The site on this target, an integrase arm-type DNA-binding domain-containing protein from Serratia, posed a problem of shape and polarity. Its helices presented aromatic and aliphatic side chains interspersed with polar ones, so a binder had to cover the greasy surface without burying polar groups unpartnered.

Target sequence: MARQTKPLSVKEIESAKPKEEDYVLYDGDGLELLIKSTGSKIWQFRYIRPVTKKRAKKSIGPYPSVTLADARNYRAKSRSLLAKQIDPQEHQQEQLRSSLEAKTNTFQLVAERWWNVKKASVTEDYADDIWRSLERDVFPVIGKVSVTDIKAHTLVQAVQSVQARGALETVR

Starting design, a 78-residue helical minibinder: MKEEREELRRILQKAKDRKEPERLVRTHLSIEDIFKDPVERNPDNESLRSLFRDFSELREIMFEVLREREERERRRRR

In silico complex, binder last:
Amino acid sequence: MARQTKPLSVKEIESAKPKEEDYVLYDGDGLELLIKSTGSKIWQFRYIRPVTKKRAKKSIGPYPSVTLADARNYRAKSRSLLAKQIDPQEHQQEQLRSSLEAKTNTFQLVAERWWNVKKASVTEDYADDIWRSLERDVFPVIGKVSVTDIKAHTLVQAVQSVQARGALETVR
Amino acid sequence: MKEEREELRRILQKAKDRKEPERLVRTHLSIEDIFKDPVERNPDNESLRSLFRDFSELREIMFEVLREREERERRRRR
């Protein structure tokens, strides 16, 4: 196969002028710079998806906000994933999904799911008493904390809150 | 975990209301029960498994303190 003769230089990128039609400058190994007829210069990464074998293209971002070095780093990371048979775009989407899941899996949300099941196995009055206790004493302390971030000391803090409320409600 | 155990023992020993230990135990058991699903859904999460072991230790301390309080109360009634 023919190989690209030279990687791009910053000078070549800056001197590239728009033409009547869009055209591409190649840096090799899937990295290209799209020169639009409007004058915009957009980095793109072309590759073959590992499982489906279909052609894929990812728009990285505009030059010069995305520098030549930035674009090459993106390519290097993407090619490392491709060598492991991992699709770079799918990998990025999975990373985002996992991050969003951690933010939506707070103690209170897990407790709500638990509550809906628990109601079926106990009396309505007992279920209501448990939930009110959680609302008053536990959720203000740990309700918005992700369940993966809760530690033993966090639990002790929640127990202290139950005790402190009991003391304040006691009448002499 | 040593610090958490000592703090929990201190809290339970200072409880003055006779119903307060029951409320604290019920709250702890509810929290422990709530964590069962996250632990099951995330079997590879070492932090969650470690925390679940800590729940068992804290639960044992709670029952130990409650037994000590009941024994003390029985001696006073004679």

All structures and binding effects here were inferred by computation, and none was observed experimentally. Each variant was made from the baseline, meaning the best design up to that point, and compared with it.

## Variant 1: position 34

Carrying I to Y at position 34, the modelled complex appeared less stable than the baseline. I34, on the binder's second helix, had nestled among target residues F107, V110, A111, W114 and L134. With tyrosine, the binder could not be placed reliably. The larger ring and its hydroxyl probably suited this nonpolar pocket poorly. I34 was retained.

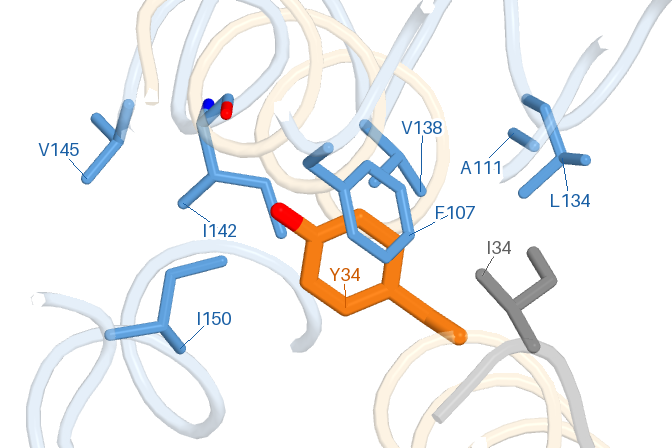
I to Y at position 34, overlaid on the earlier pose near target F107, A111 and L134, with the old side chain gray, the new one orange and target residues blue. Dashes in these pictures mark polar contacts in a single prediction; only those that persist from model to model count as bonds in the text.

## Variant 2: position 51

L to M at position 51 tied with the baseline in predicted binding. Leucine, on the third helix, had rested against target I150 and K151, whereas methionine only grazed I150. Binder P38 also lost touch with target V147. These contacts seemed to matter little, and the baseline stayed.

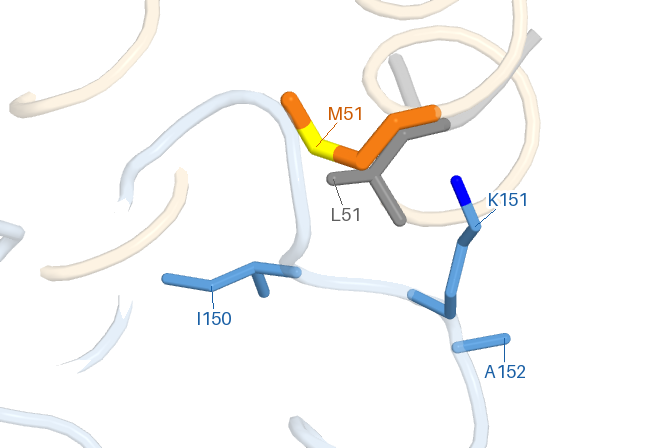
L to M at position 51, beside target I150, K151 and A152.

## Variant 3: position 30

When S to W at position 30 was introduced, predicted binding improved. The small serine on the second helix had reached only target W114, while tryptophan spread across W114, Y126, I130 and S133. Its broad ring likely covered hydrophobic surface that serine had left open. Elsewhere, binder M1 met target A152, and binder P38 left target V147. This variant became the baseline.

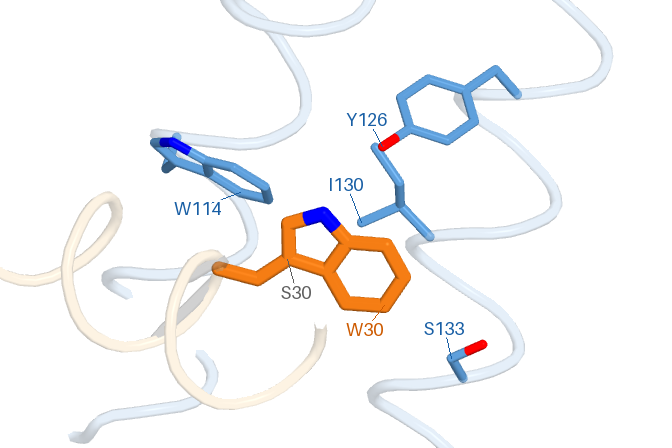
S to W at position 30, with target W114, Y126, I130 and S133.

## Variant 4: position 42

The variant with N to Q at position 42 had higher predicted affinity than the baseline. This binder loop residue had made no lasting contact as asparagine, and the longer glutamine just brushed target N105 and T148. Binder L8 also regained its packing against target V159. Such small changes did not clearly explain the gain, but Q42 was carried forward.

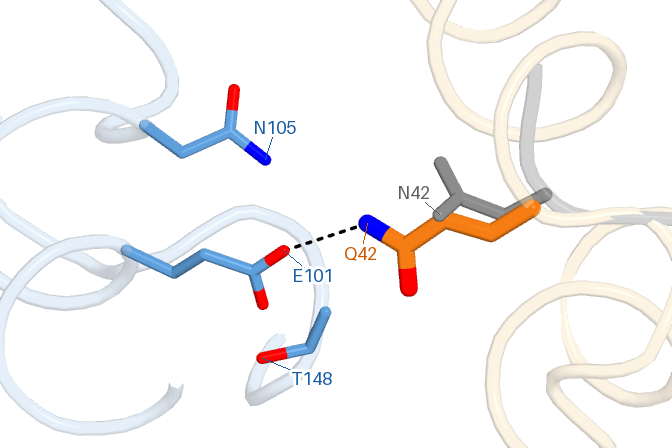
N to Q at position 42, near target E101, N105 and T148.

## Variant 5: positions 20, 26 and 41

Together, E to S at position 20, R to K at position 26 and R to E at position 41 hurt predicted binding. On the second helix, E20 had leaned on target Q163, which the shorter serine scarcely reached. K26 lost the arginine's faint touch on target Y126, and position 41 held no stable contact either way. Reduced reach may have contributed, but no edit was tested alone, and all were dropped.

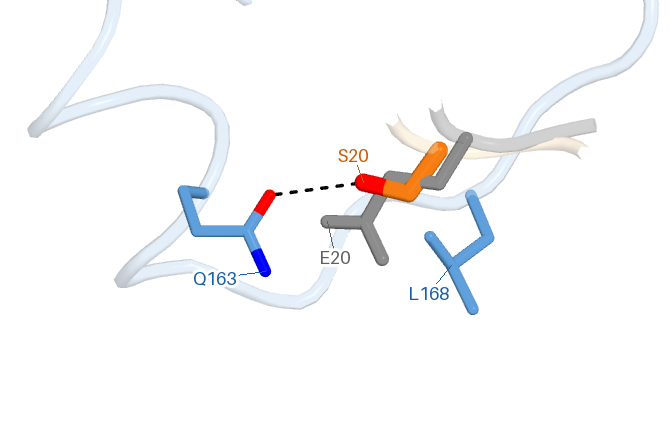
E to S at position 20, near target Q163 and L168.

## Variant 6: position 19

The computed outcome for K to R at position 19 was a wash against the baseline. Neither side chain engaged the target from this spot on the second helix, and the positive charge was conserved. Binder T27 slipped off target V162 without evident cost. K19 stayed.

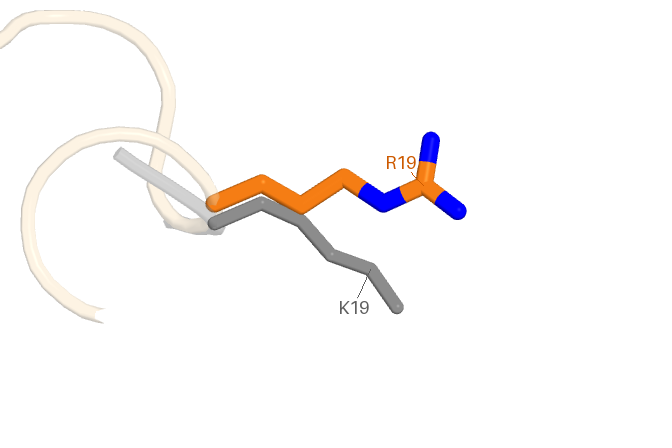
K to R at position 19, with no target residue near enough to draw.

## Variant 7: position 33

With D to A at position 33, the complex was predicted to be less stable than the baseline. The aspartate, on the second helix, had both packed against target W114 and hydrogen-bonded to it. Alanine kept the packing but could not accept a bond from the indole NH, a plausible cause of the decline. Binder W30 also lost target Y126, and new contacts from binder H28 and I31 to target L155 did not compensate. D33 was kept.

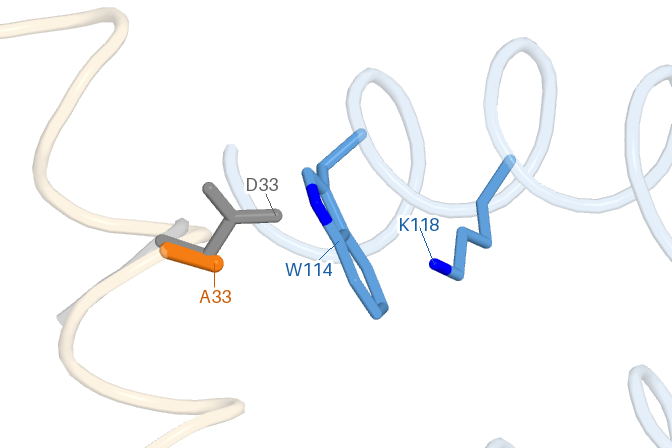
D to A at position 33, beside target W114 and K118.

## Variant 8: position 30

Set against the baseline, W to F at position 30 came out even in modelled binding. Phenylalanine held target W114 and I130 but gave up Y126 and S133. Meanwhile, binder D37 formed a salt bridge with target R113, and binder M62 reached target V159. An aromatic ring over W114 and I130 may have been sufficient, although the new contacts could have masked a cost. W30 remained.

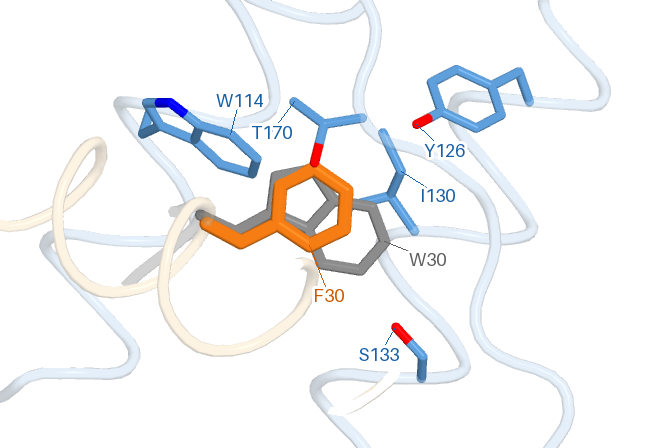
W to F at position 30, among target W114, Y126, I130 and S133.

## Variant 9: positions 31, 34 and 38

When I to M at position 31, I to M at position 34 and P to V at position 38 were introduced together, predicted binding fell sharply. Along the second helix, I31 had contacted target F107 and V138, I34 had filled the pocket between target F107 and W114, and P38 had touched target V110. The variant yielded no trustworthy pose, so the damage could not be traced to one edit. The baseline was unchanged.

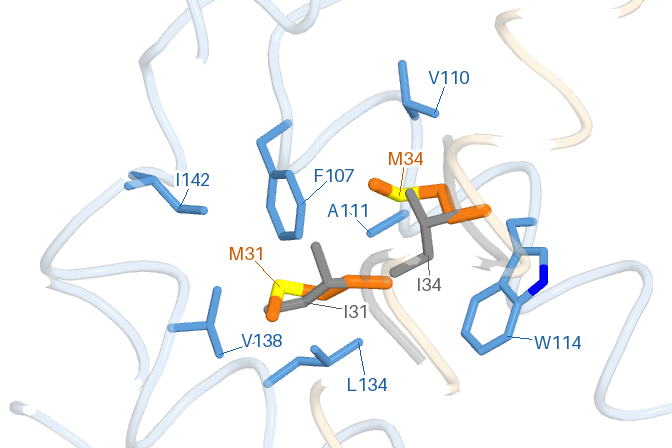
I to M at positions 31 and 34, with target F107, V110, W114 and V138.

## Variant 10: position 31

For I to M at position 31 alone, computed affinity was higher than the baseline's. Methionine kept isoleucine's contacts with target F107 and V138 and added A158, suggesting that a longer, unbranched chain fitted this patch better. Binder D37 paired with target R113, and binder L48 and M62 met target V147 and V159, respectively. Binder F35 lost target F107 and I150.

M31 entered the baseline. The previous variant's loss therefore probably arose from position 34, position 38 or the combination of edits.

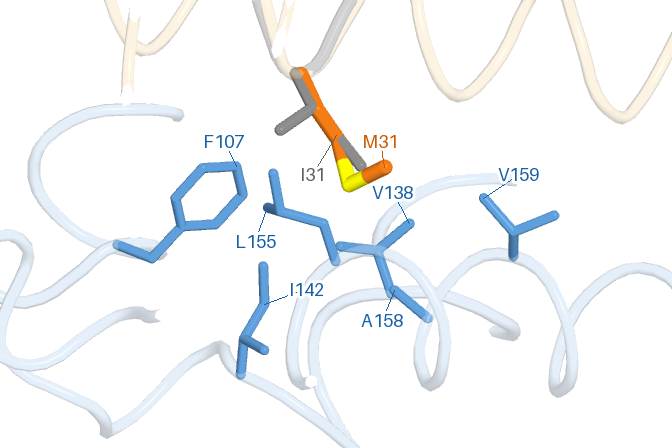
I to M at position 31, near target F107, V138 and A158.

## Variant 11: position 26

R to E at position 26 left predicted binding essentially unchanged. Arginine had only skimmed target Y126, whereas glutamate hydrogen-bonded to it. However, binder R23 came near the like-charged target R165, and binder M62 lost target V159. These shifts may have offset the bond, or it may have been worth little in competition with water. The edit was not adopted here.

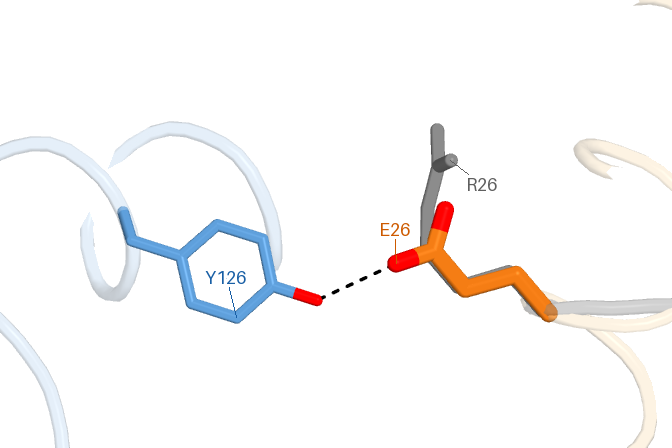
R to E at position 26, beside target Y126.

## Variant 12: positions 26, 30 and 37

For R to E at position 26, W to T at position 30 and D to Y at position 37, the computed result was a large loss. No dependable pose emerged. Threonine removed the ring that had covered target W114, Y126, I130 and S133, and tyrosine removed the charge that had paired with target R113. Since E26 alone had been neutral, these other edits were the likelier causes, though they could not be separated. The baseline stood.

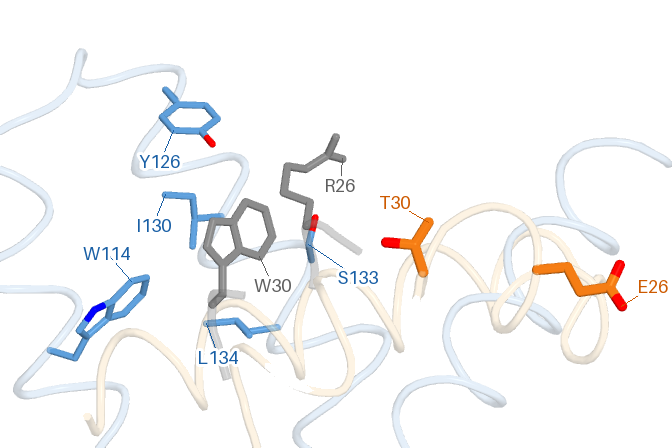
W to T at position 30 and R to E at position 26, overlaid on the earlier pose near target W114, Y126 and I130.

## Variant 13: positions 20, 27 and 38

Carrying E to L at position 20, T to V at position 27 and P to A at position 38, the modelled complex appeared far less stable than the baseline. L20 kept target Q163 and added V162, but V27 traded threonine's packing on V162 for glancing contacts with target D137 and V138. A38 hardly reached target V110, where proline had covered both V110 and V147.

Binder F35 recovered target F107 and I150, while the salt bridge from binder D37 to target R113 and a hydrogen bond from binder Q42 to target E101 disappeared. The second helix may have seated differently, but no single edit could be blamed, and none was kept.

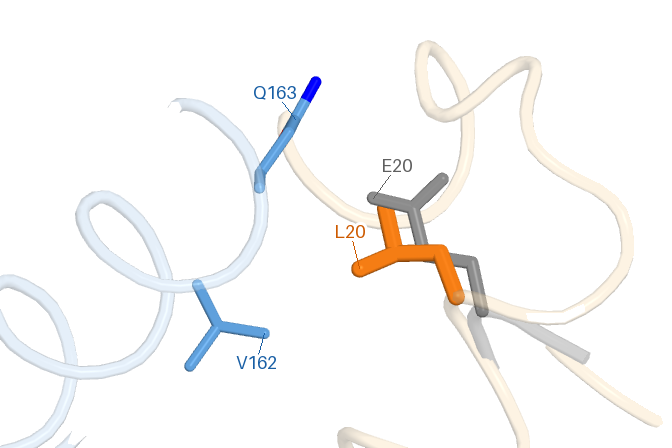
E to L at position 20, beside target V162 and Q163.

## Variant 14: position 19

K to R at position 19, now on the baseline containing M31, again gave a tie in predicted binding. Neither residue made a persistent target contact, consistent with a position outside the interface. Lysine was retained.

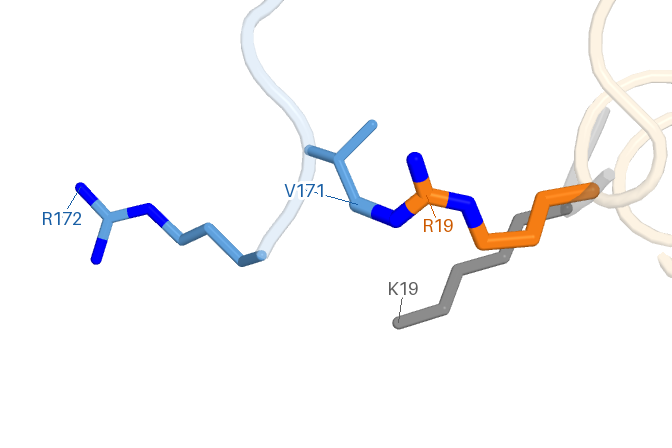
K to R at position 19, with target V171 and R172.

## Variant 15: positions 8, 26 and 35

When L to M at position 8, R to E at position 26 and F to I at position 35 were combined, predicted binding improved. On the first helix, M8 kept leucine's contact with target V159 and added V156. E26 again hydrogen-bonded to target Y126, and I35 lay against target F107 where phenylalanine had touched V147. Binder S47 gained target T148, while binder E20, D37 and P38 lost target Q163, R113 and V147, respectively.

Because E26 alone had tied, better hydrophobic fit at position 8 or 35 was a reasonable but untested explanation. All three edits were carried forward.

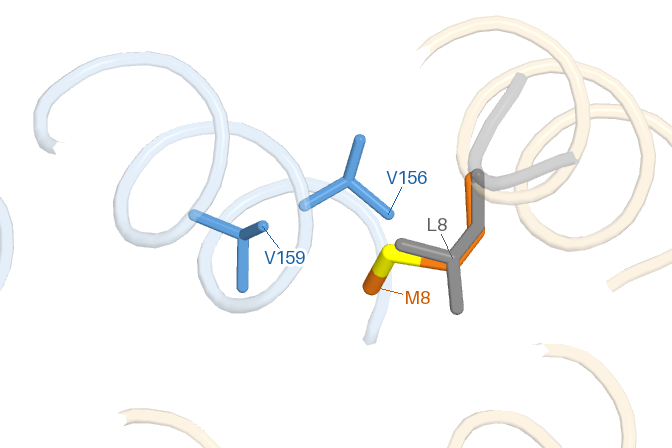
L to M at position 8, against target V156 and V159.

## The resulting design

Variant 15 was the best design overall, with a confidently modelled interface and far better predicted binding than the start. It had acquired M8, E26, W30, M31, I35 and Q42.

Final sequence: MKEEREEMRRILQKAKDRKEPERLVETHLWMEDIIKDPVERQPDNESLRSLFRDFSELREIMFEVLREREERERRRRR

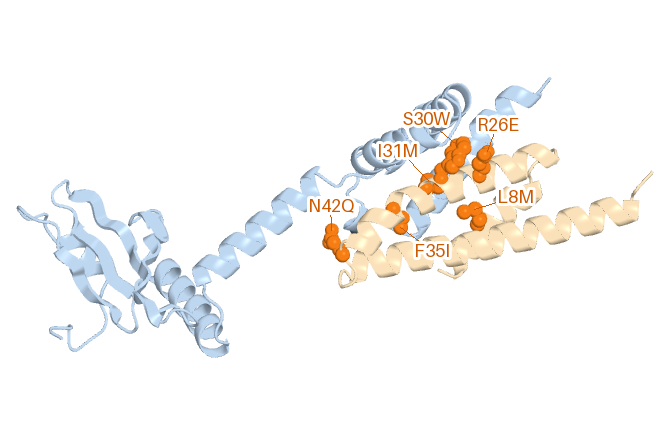
The final complex, with the target pale blue, the binder pale orange and side chains that differ from the start as orange spheres.

## What the predictions favored

The predictions favored a hydrophobic face on the binder's second helix. That meant tryptophan or phenylalanine at 30 over target W114 and I130, methionine at 31 reaching target F107, V138 and A158, and a compact isoleucine at 34. Beside them, aspartate at 33 supplied a hydrogen-bond acceptor for target W114. Glutamine was preferred to asparagine at loop position 42, for unclear reasons.

The flanking helices completed the modelled interface. Binder E4, E7, M8 and I11 lined the target stretch from A152 to Q163, with hydrogen bonds to Q160 and Q163. The leucines and phenylalanine at binder positions 48, 51, 55 and 58 covered target V147, I150 and L155. Support for M8 and I35 came only from a combined variant, and conservative swaps at 19 and 51 made little difference.

The predictions argued against tyrosine at 34 and alanine at 33. They also urged caution about removing the ring at 30 or replacing P38, although those changes were seen only alongside other edits.